# Designing a minibinder for ribosomal silencing factor RsfS

The target is RsfS from Hyphomicrobiales, a factor that keeps ribosomal subunits apart. Its binding site spans a largely hydrophobic β-sheet face and the neighbouring loops.

Target sequence: MPSPARISVDDAVSRAIKTVLASLEDSKAENIVSIDIQGKSSLGDYMVVASGRSHRHVAAVADHLLKAIKDAGLGTARVEGLSGADWVLIDSGDIIVHVFRPEVRGCSPAPL

Starting binder, 64 residues: MKKKKKKKKLKALKALAKALEEAEDIDDNYIKALLALRRIAETHPELYGEVRSYFEKFVDKLKN

Folding the sequences together gives this model.
């Protein structure tokens, strides 16, 4: 039985980063920056940084991204910090995403 | 005790930031340190502004 057309690791990473960036744009994340770290680290292929307008928005951005990763068949991401929604880490193995709440100067301490 | 605990964490944060500033190359340890910054911000929300400022500075180094 012949295998389907091969997808290289580089093609899978390109699809993963496109999926992540599209999700962040779609959910209106701000200050989106993507950084290729393949030549700098073995801990991931890209680091992505984005911001939300509030902790509620940050959580919504993170949820949207998790669904997009799953729907694209990119595996299951690890999530940290979602309950506080101050600085959420979404690590899909290939792509490490940081979603930030706006700068806090004592106005909105992290509950819980 | 609370003030002493905060000052100890701020000192550790500044030491980590200094090490990252002095790093000549981006490597696995640099990325691990960035991930550690997130942990500090989560466990010490009173340091969020300083940690966020350091993180943004060091992410800019990654862009180069």
């Amino acid at each position: 039985m012949p295998s389907p057309a091969r997808i290289s690791v580089d093609d899978a990473v390109s699809r993963a980063i496109k999926t992540v960036l599209a999700s962040l744009e779609d959910s209106k994340a701000e200050n989106i920056v993507s950084i290729d770290i393949q030549g700098k680290s073995s801990l991931g292929d890209y680091m992505v940084v984005a911001s939300g307008r509030s902790h509620r928005h940050v959580a919504a951005v993170a949820d949207h991204l998790l669904k997009a990763i799953k729907d694209a068949g990119l595996g299951t991401a690890r999530v940290e910090g979602l309950s506080g929604a101050d600085w959420v880490l979404i690590d899909s193995g290939d792509i490490i995403v940081h979603v930030f709440r706006p700068e806090v100067r004592g106005c909105s301490p992290a509950p819980l | 005790m609370k003030k002493k605990k905060k000052k100890k964490k701020l000192k550790a944060l500044k030491a980590l930031a200094k090490a990252l500033e002095e790093a000549e190359d981006i490597d696995d340890n640099y990325i691990k340190a960035l991930l550690a910054l997130r942990r500090i911000a989560e466990t010490h929300p009173e340091l969020y502004g300083e940690v966020r400022s350091y993180f943004e500075k060091f992410v800019d180094k990654l862009k180069n």

All structures and binding effects here, however believable, are computed rather than measured. Each candidate mutates the best design so far and is compared with it. Mutated residues belong to the binder, and their contact partners to the target.

## Ile31Ala/Gly49His

Ile31, in helix 2, packs against target Ile37, Leu43 and Met47, while Gly49, in helix 3, has no steady partner. What do alanine and histidine do here?

Prediction: The candidate is predicted to bind far worse, with no reliable pose. Alanine probably underfills the hydrophobic patch, though histidine may also contribute.

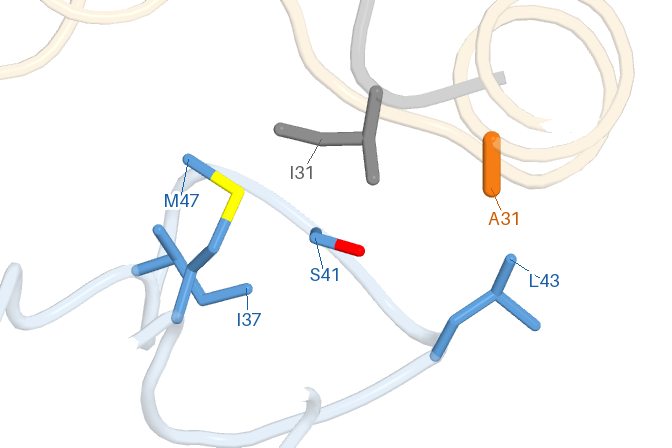
Ile31Ala near target Ile37, Leu43 and Met47, with the old side chain gray, the new one orange and target residues blue. Dashes in these pictures mark polar contacts in a single prediction; only those that persist from model to model count as bonds in the text.

## Asp28His/Tyr48Trp/Phe55Thr

Asp28, in helix 2, hydrogen-bonds to target Ser41 and Ser42. In helix 3, Tyr48 touches Asp86 and Glu103, and Phe55 rests on Trp87, His98 and Phe100. How does replacing all three fare?

Prediction: Binding is predicted to be far worse. No convincing pose emerges, and the mutations' effects cannot be separated.

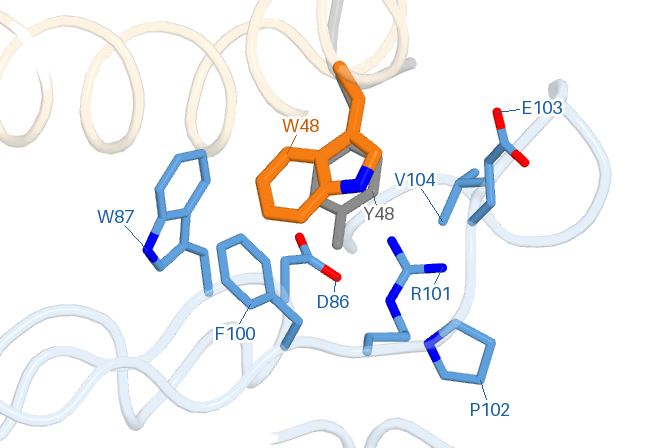
Tyr48Trp near target Asp86, Trp87 and Glu103.

## Asp28Glu/Arg52Glu

Asp28 holds the two target serines, while Arg52, in helix 3, contacts Phe100 and the Arg101 backbone. What happens with glutamate at both positions?

Prediction: This pair is predicted to bind far worse, without a dependable pose. The longer acid at 28 may fit the serines poorly, but the charge reversal at 52 clouds that inference.

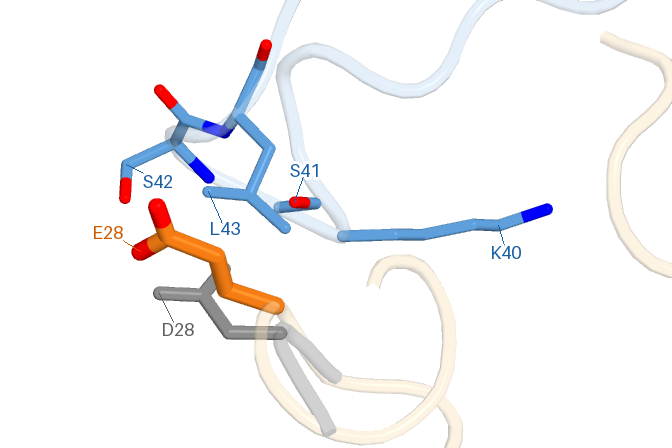
Asp28Glu near target Ser41, Ser42 and Leu43.

## Glu42Gln/Tyr48Arg/Arg52Glu

Glu42, in helix 2, grazes target Gly81. Tyr48 lies against Asp86 and Glu103, and Arg52 against Phe100. What does redistributing the charges do?

Prediction: The candidate is predicted to bind better, and all three mutations are kept. Arg48 forms a salt bridge with Asp86 and takes over the bond to the Arg101 backbone. Glu52 hydrogen-bonds to the backbone of Glu103 and Val104, while Gln42 only brushes the target.

Arginine plausibly suits its acidic neighbours, and glutamate can accept bonds from backbone NH groups, but no mutation earns sole credit. Arg52Glu's presence here casts suspicion on Asp28Glu in the previous candidate.

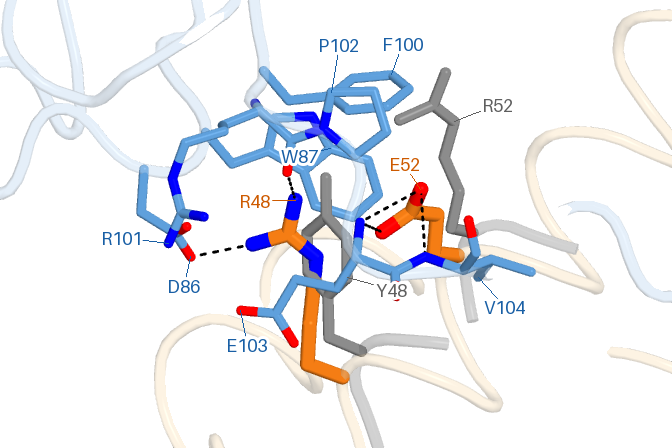
Arg52Glu and Tyr48Arg near target Asp86, Arg101, Glu103 and Val104.

## Leu37Ile/Val51Ala

Leu37, in helix 2, has no steady partner, and Val51, in helix 3, packs against target Trp87. What follows from reshaping one and shortening the other?

Prediction: The design is predicted to bind better, so both are carried forward. Neither new residue steadily touches the target, although binder Arg48 adds packing against Asp86. The contacts leave the gain largely unexplained; the helices may settle differently.

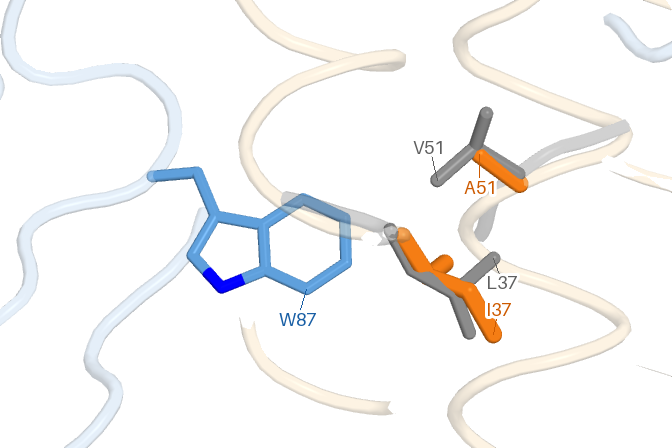
Val51Ala and Leu37Ile, with target Trp87.

## Asp28Phe/Glu46Ile/Val59Ile

Asp28 bonds to target Ser41 and Ser42. In helix 3, Glu46 has no steady partner and Val59 meets Val49. How do these hydrophobic replacements perform?

Prediction: They are predicted to bind far worse. The pose changes, and none of the new residues keeps steady contact. Phenylalanine's inability to make the serine bonds is one likely contributor.

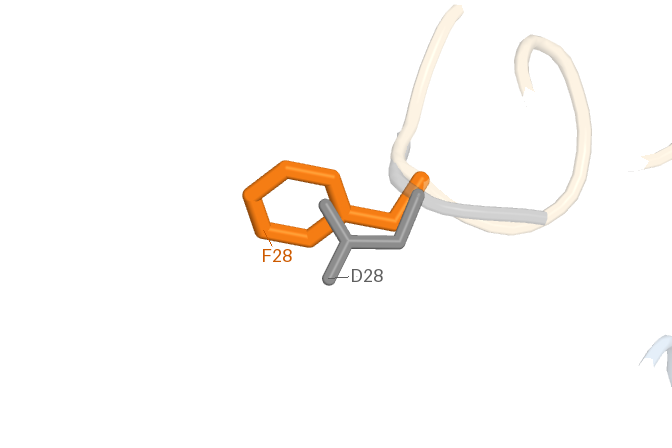
Asp28Phe, with no target residue close enough to draw.

## His44Ala

His44 sits in the loop between helices 2 and 3, without steady target contact. Does alanine make a difference?

Prediction: With alanine, the design is predicted to bind better, and the mutation stays. Ala44 has no steady partner either, but binder Arg38 gains packing against target His98. Any benefit is presumably indirect, perhaps through helix positioning.

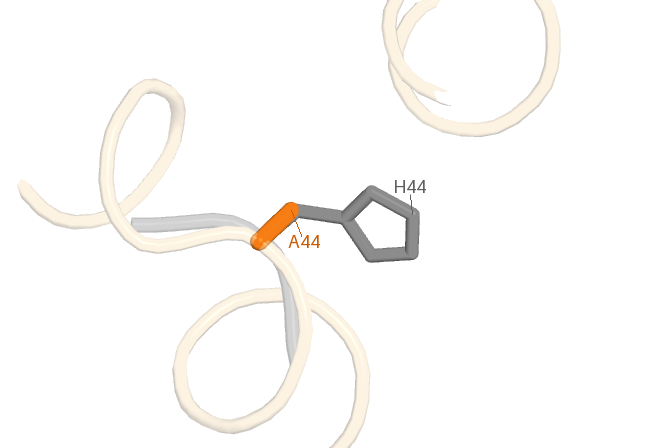
His44Ala, with no target residue close enough to draw.

## Glu52Asp

Glu52 packs against target Phe100, Pro102 and Val104 and bonds to the backbone of Glu103 and Val104. What does a shorter acid do?

Prediction: It is predicted to bind far worse. Asp52 retains only Pro102 and the Glu103 bond, suggesting that reach matters as well as charge.

Two supporting links also vanish: binder Arg38 leaves target His98, and binder Gln42 loses the hold it has by now gained on target Asp86 and Trp87.

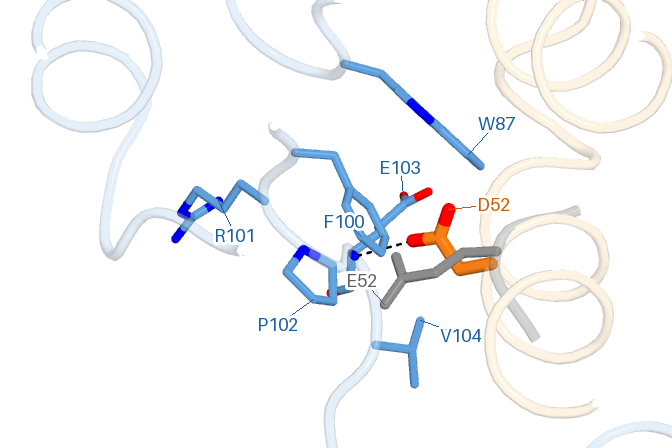
Glu52Asp near target Phe100, Pro102, Glu103 and Val104.

## Glu52Ile

Glu52 combines packing with bonds to the target's backbone. How does a purely hydrophobic side chain compare?

Prediction: Isoleucine is predicted to bind worse. It packs against Trp87, Phe100 and Glu103, but the backbone bonds and both supporting links disappear. Packing alone apparently cannot replace them.

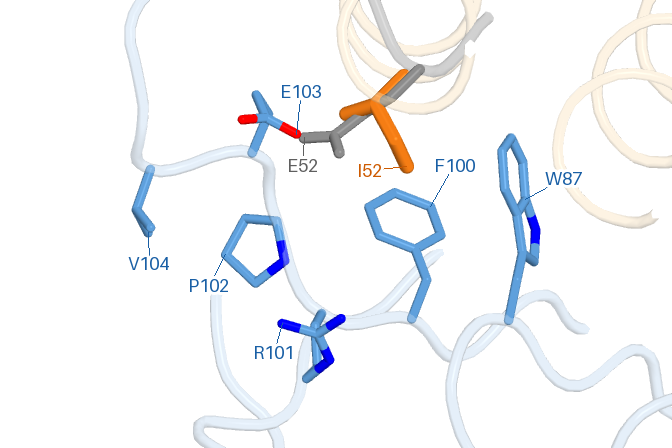
Glu52Ile near target Trp87, Phe100 and Glu103.

## Arg38Val

Arg38, in helix 2, forms a salt bridge with target Glu80, bonds to the Glu80 and Trp87 backbones, and packs against Trp87, Leu89 and His98. What changes with valine?

Prediction: The mutant is predicted to bind far worse. Val38 still touches Trp87 and His98, but the salt bridge and both bonds are gone, probably removing a polar anchor.

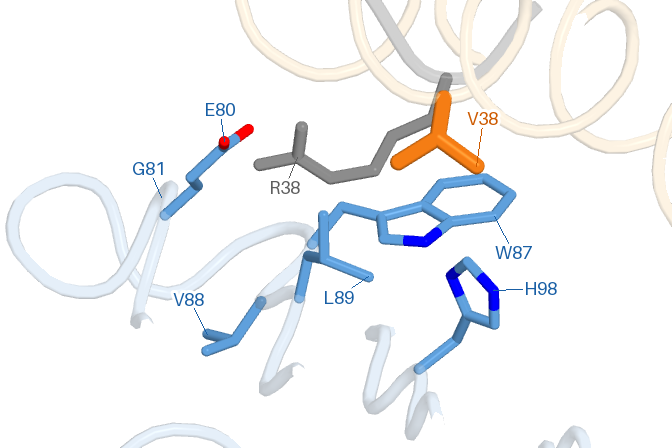
Arg38Val near target Glu80, Trp87, Leu89 and His98.

## Asp27Pro/Leu35Phe/Phe55Asn

Loop residue Asp27 skims target Lys40 and Ser41, and Leu35, in helix 2, meets Leu89. Phe55 covers Val49, Trp87, His98 and Phe100. How does this combination fare?

Prediction: It is predicted to bind far worse and yields no trustworthy pose. Asparagine seems poorly suited to the aromatic cluster, although either companion mutation could contribute.

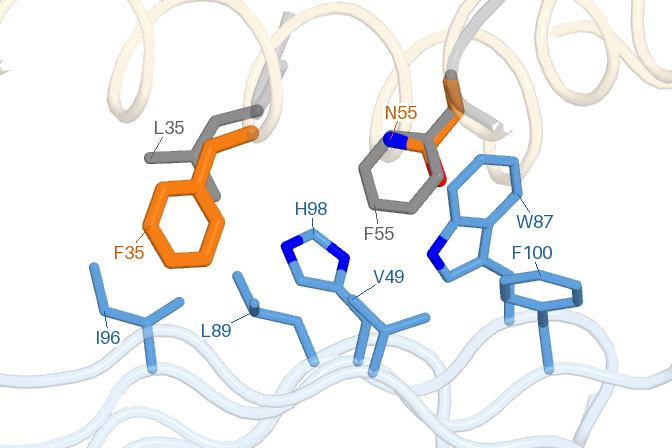
Phe55Asn and Leu35Phe near target Trp87, Leu89, His98 and Phe100.

## Ile26His/Phe55Ser

Loop residue Ile26 packs against target Ile37 and Lys40, and Phe55 against the aromatic cluster. What do more polar residues bring?

Prediction: Binding is predicted to be far worse, with no well-defined pose. Both mutations give up hydrophobic surface, so either could be responsible.

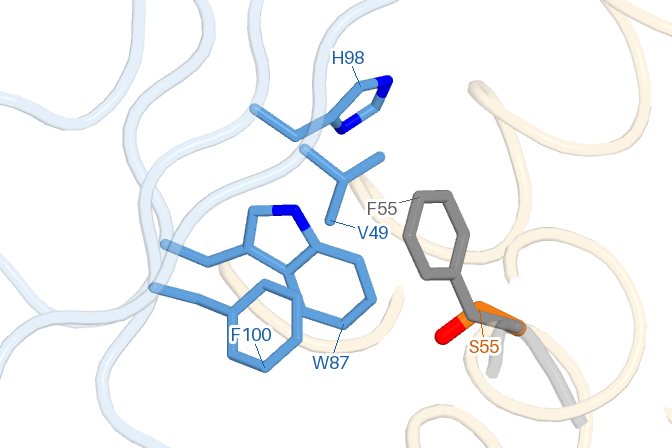
Phe55Ser near target Val49, Trp87, His98 and Phe100.

## Arg38Lys

Arg38 links target Glu80 and Trp87. How does another positive side chain compare?

Prediction: Lysine is predicted to bind far worse. It keeps the Trp87 backbone bond and much of the packing, but loses Glu80 entirely, and binder Gln42 loses its contacts. Together with valine, this suggests that the position needs arginine's reach and multiple hydrogen-bond donors.

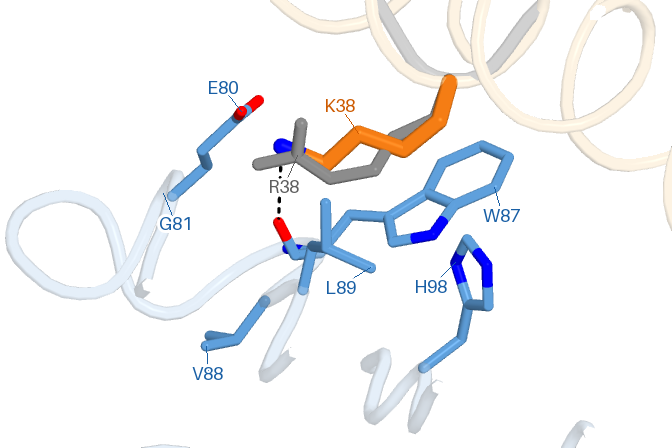
Arg38Lys near target Glu80, Trp87 and His98.

## Lys32Leu/Arg48Asn/Glu56Phe

Lys32, in helix 2, touches target Leu43, and Glu56, in helix 3, touches Phe100. Arg48 pairs with Asp86 and bonds to the Arg101 backbone. What does removing these charges do?

Prediction: The candidate is predicted to bind far worse. Leu32 and Phe56 keep the same partners, but Asn48 only grazes Asp86, and both supporting links go. Position 48 is the likeliest cause, though it is not isolated.

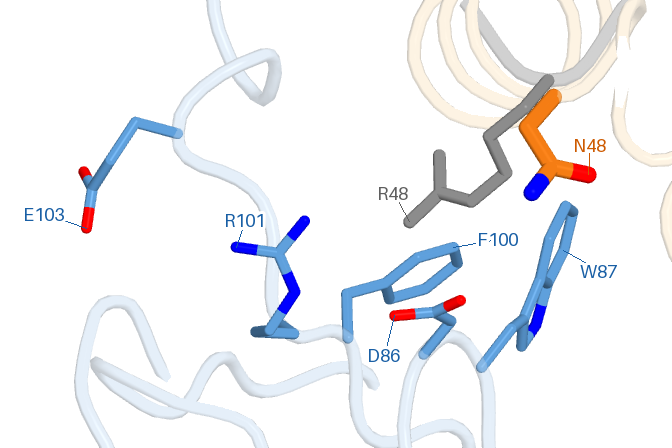
Arg48Asn near target Asp86, Trp87, Arg101 and Glu103.

## Arg48Tyr/Glu56Asp

Arg48 forms its salt bridge with target Asp86, while Glu56 lies against Phe100. What comes of restoring tyrosine and shortening the acid?

Prediction: The pair is predicted to bind far worse. Tyr48 packs against the same residues and bonds to the Asp86 and Arg101 backbones, but cannot form the salt bridge. Asp56 scarcely reaches Phe100, and the supporting links disappear. Either mutation may matter.

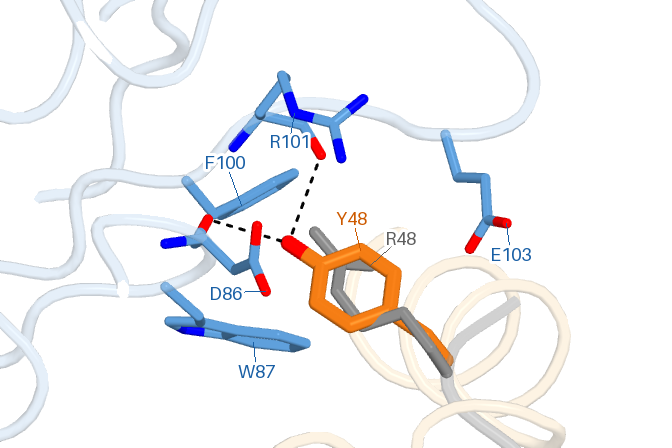
Arg48Tyr near target Asp86, Trp87, Arg101 and Glu103.

## Glu52Ala

Glu52 stretches from target Phe100 to Val104. What does trimming it to alanine do?

Prediction: Alanine is predicted to bind worse. It touches only Phe100, losing the backbone bonds and supporting links. Aspartate's larger penalty is not explained by lost contacts; a poorly placed charge may cost more than none.

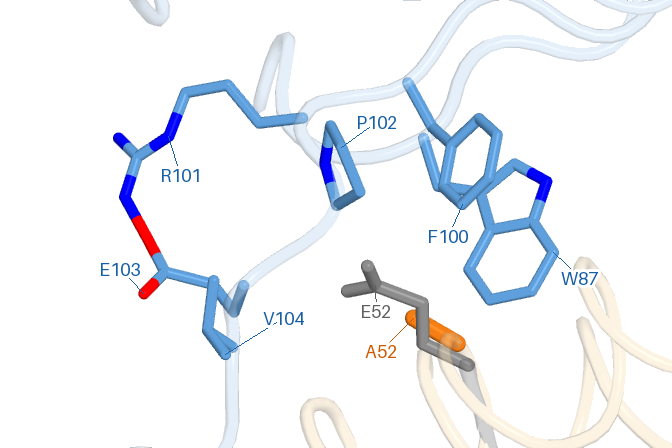
Glu52Ala near target Phe100, Glu103 and Val104.

## Asp28Asn/Glu52His

Asp28 bonds to the target serines and touches Leu43, while Glu52 bonds to the Glu103 and Val104 backbone. How do an amide and an imidazole compare?

Prediction: Together they are predicted to bind far worse. Asn28 preserves the serine bonds but loses Leu43. His52 packs against Trp87, Phe100 and Val104 without backbone bonds, and the supporting links go. This fits the other substitutions at 52, though losing the charge at 28 may also count.

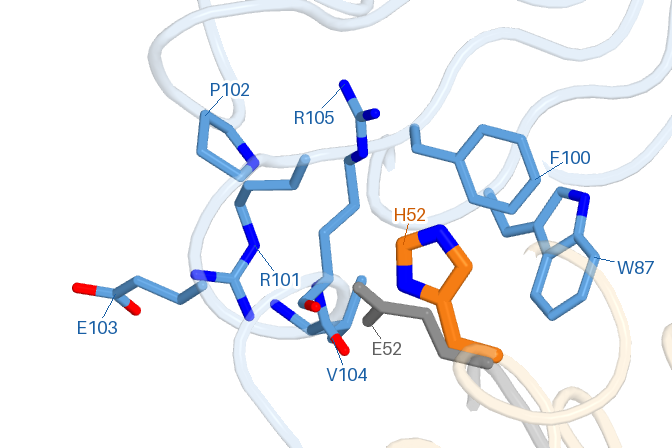
Glu52His near target Trp87, Phe100 and Val104.

## Ile26Met/Gln42Ala

Ile26 rests on target Ile37 and Lys40, while Gln42 bonds to Asp86 and packs against Trp87. What do methionine and alanine do?

Prediction: The design is predicted to bind far worse. Met26 only brushes Lys40, and Ala42 has no steady partner. Either loss could account for the drop.

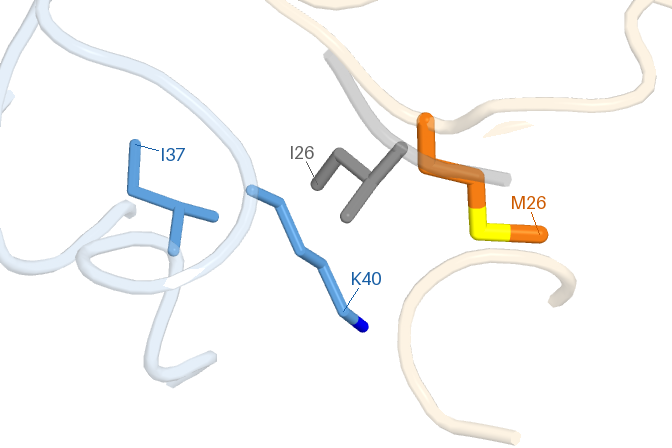
Ile26Met near target Ile37 and Lys40.

## Ile31Asp/Glu52Arg/Phe55Val

Ile31 packs against target Ile37 and Leu43, Glu52 holds the loop backbone, and Phe55 covers the aromatic cluster. How does this trio fare?

Prediction: It is predicted to bind far worse, with no credible pose. Charge on a hydrophobic patch, a charge reversal and a missing ring could each contribute.

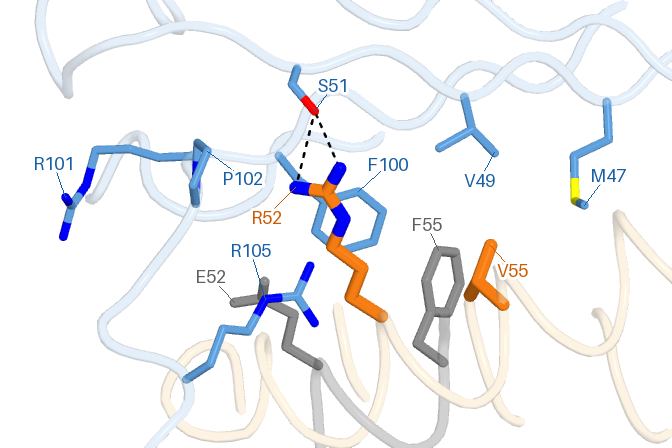
Glu52Arg and Phe55Val near target Val49, Phe100 and Arg101.

## The resulting design

The overall best carries Leu37Ile/Glu42Gln/His44Ala/Tyr48Arg/Val51Ala/Arg52Glu. It is predicted to bind far better than the starting design, and its interface is modelled with confidence.

Final sequence: MKKKKKKKKLKALKALAKALEEAEDIDDNYIKALLAIRRIAQTAPELRGEAESYFEKFVDKLKN

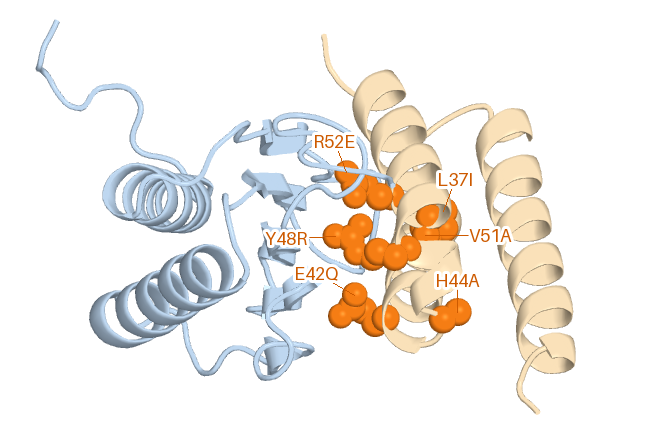
The whole final complex, with the target pale blue, the binder pale orange and side chains that differ from the start as orange spheres.

## What this target wants from a binder

The predictions most clearly favor binder Arg38, reaching target Glu80 and Trp87, and binder Glu52, bonding to the target backbone at Glu103 and Val104. Every single substitution tried at these positions lowers predicted binding, even those preserving charge.

Evidence from combined mutations favors binder Arg48 and Gln42 beside target Asp86, and a short acid at binder position 28 for target Ser41 and Ser42. It also favors hydrophobic packing, with binder Phe55 on the target's aromatic cluster and binder Ile26 and Ile31 around target Ile37. Alanine is favored at binder position 44 and, alongside Ile37, at 51, although neither alanine steadily touches the target.

The predictions argue against shrinking the hydrophobic anchors or making them polar, and against trading well-placed hydrogen bonds and salt bridges for packing alone.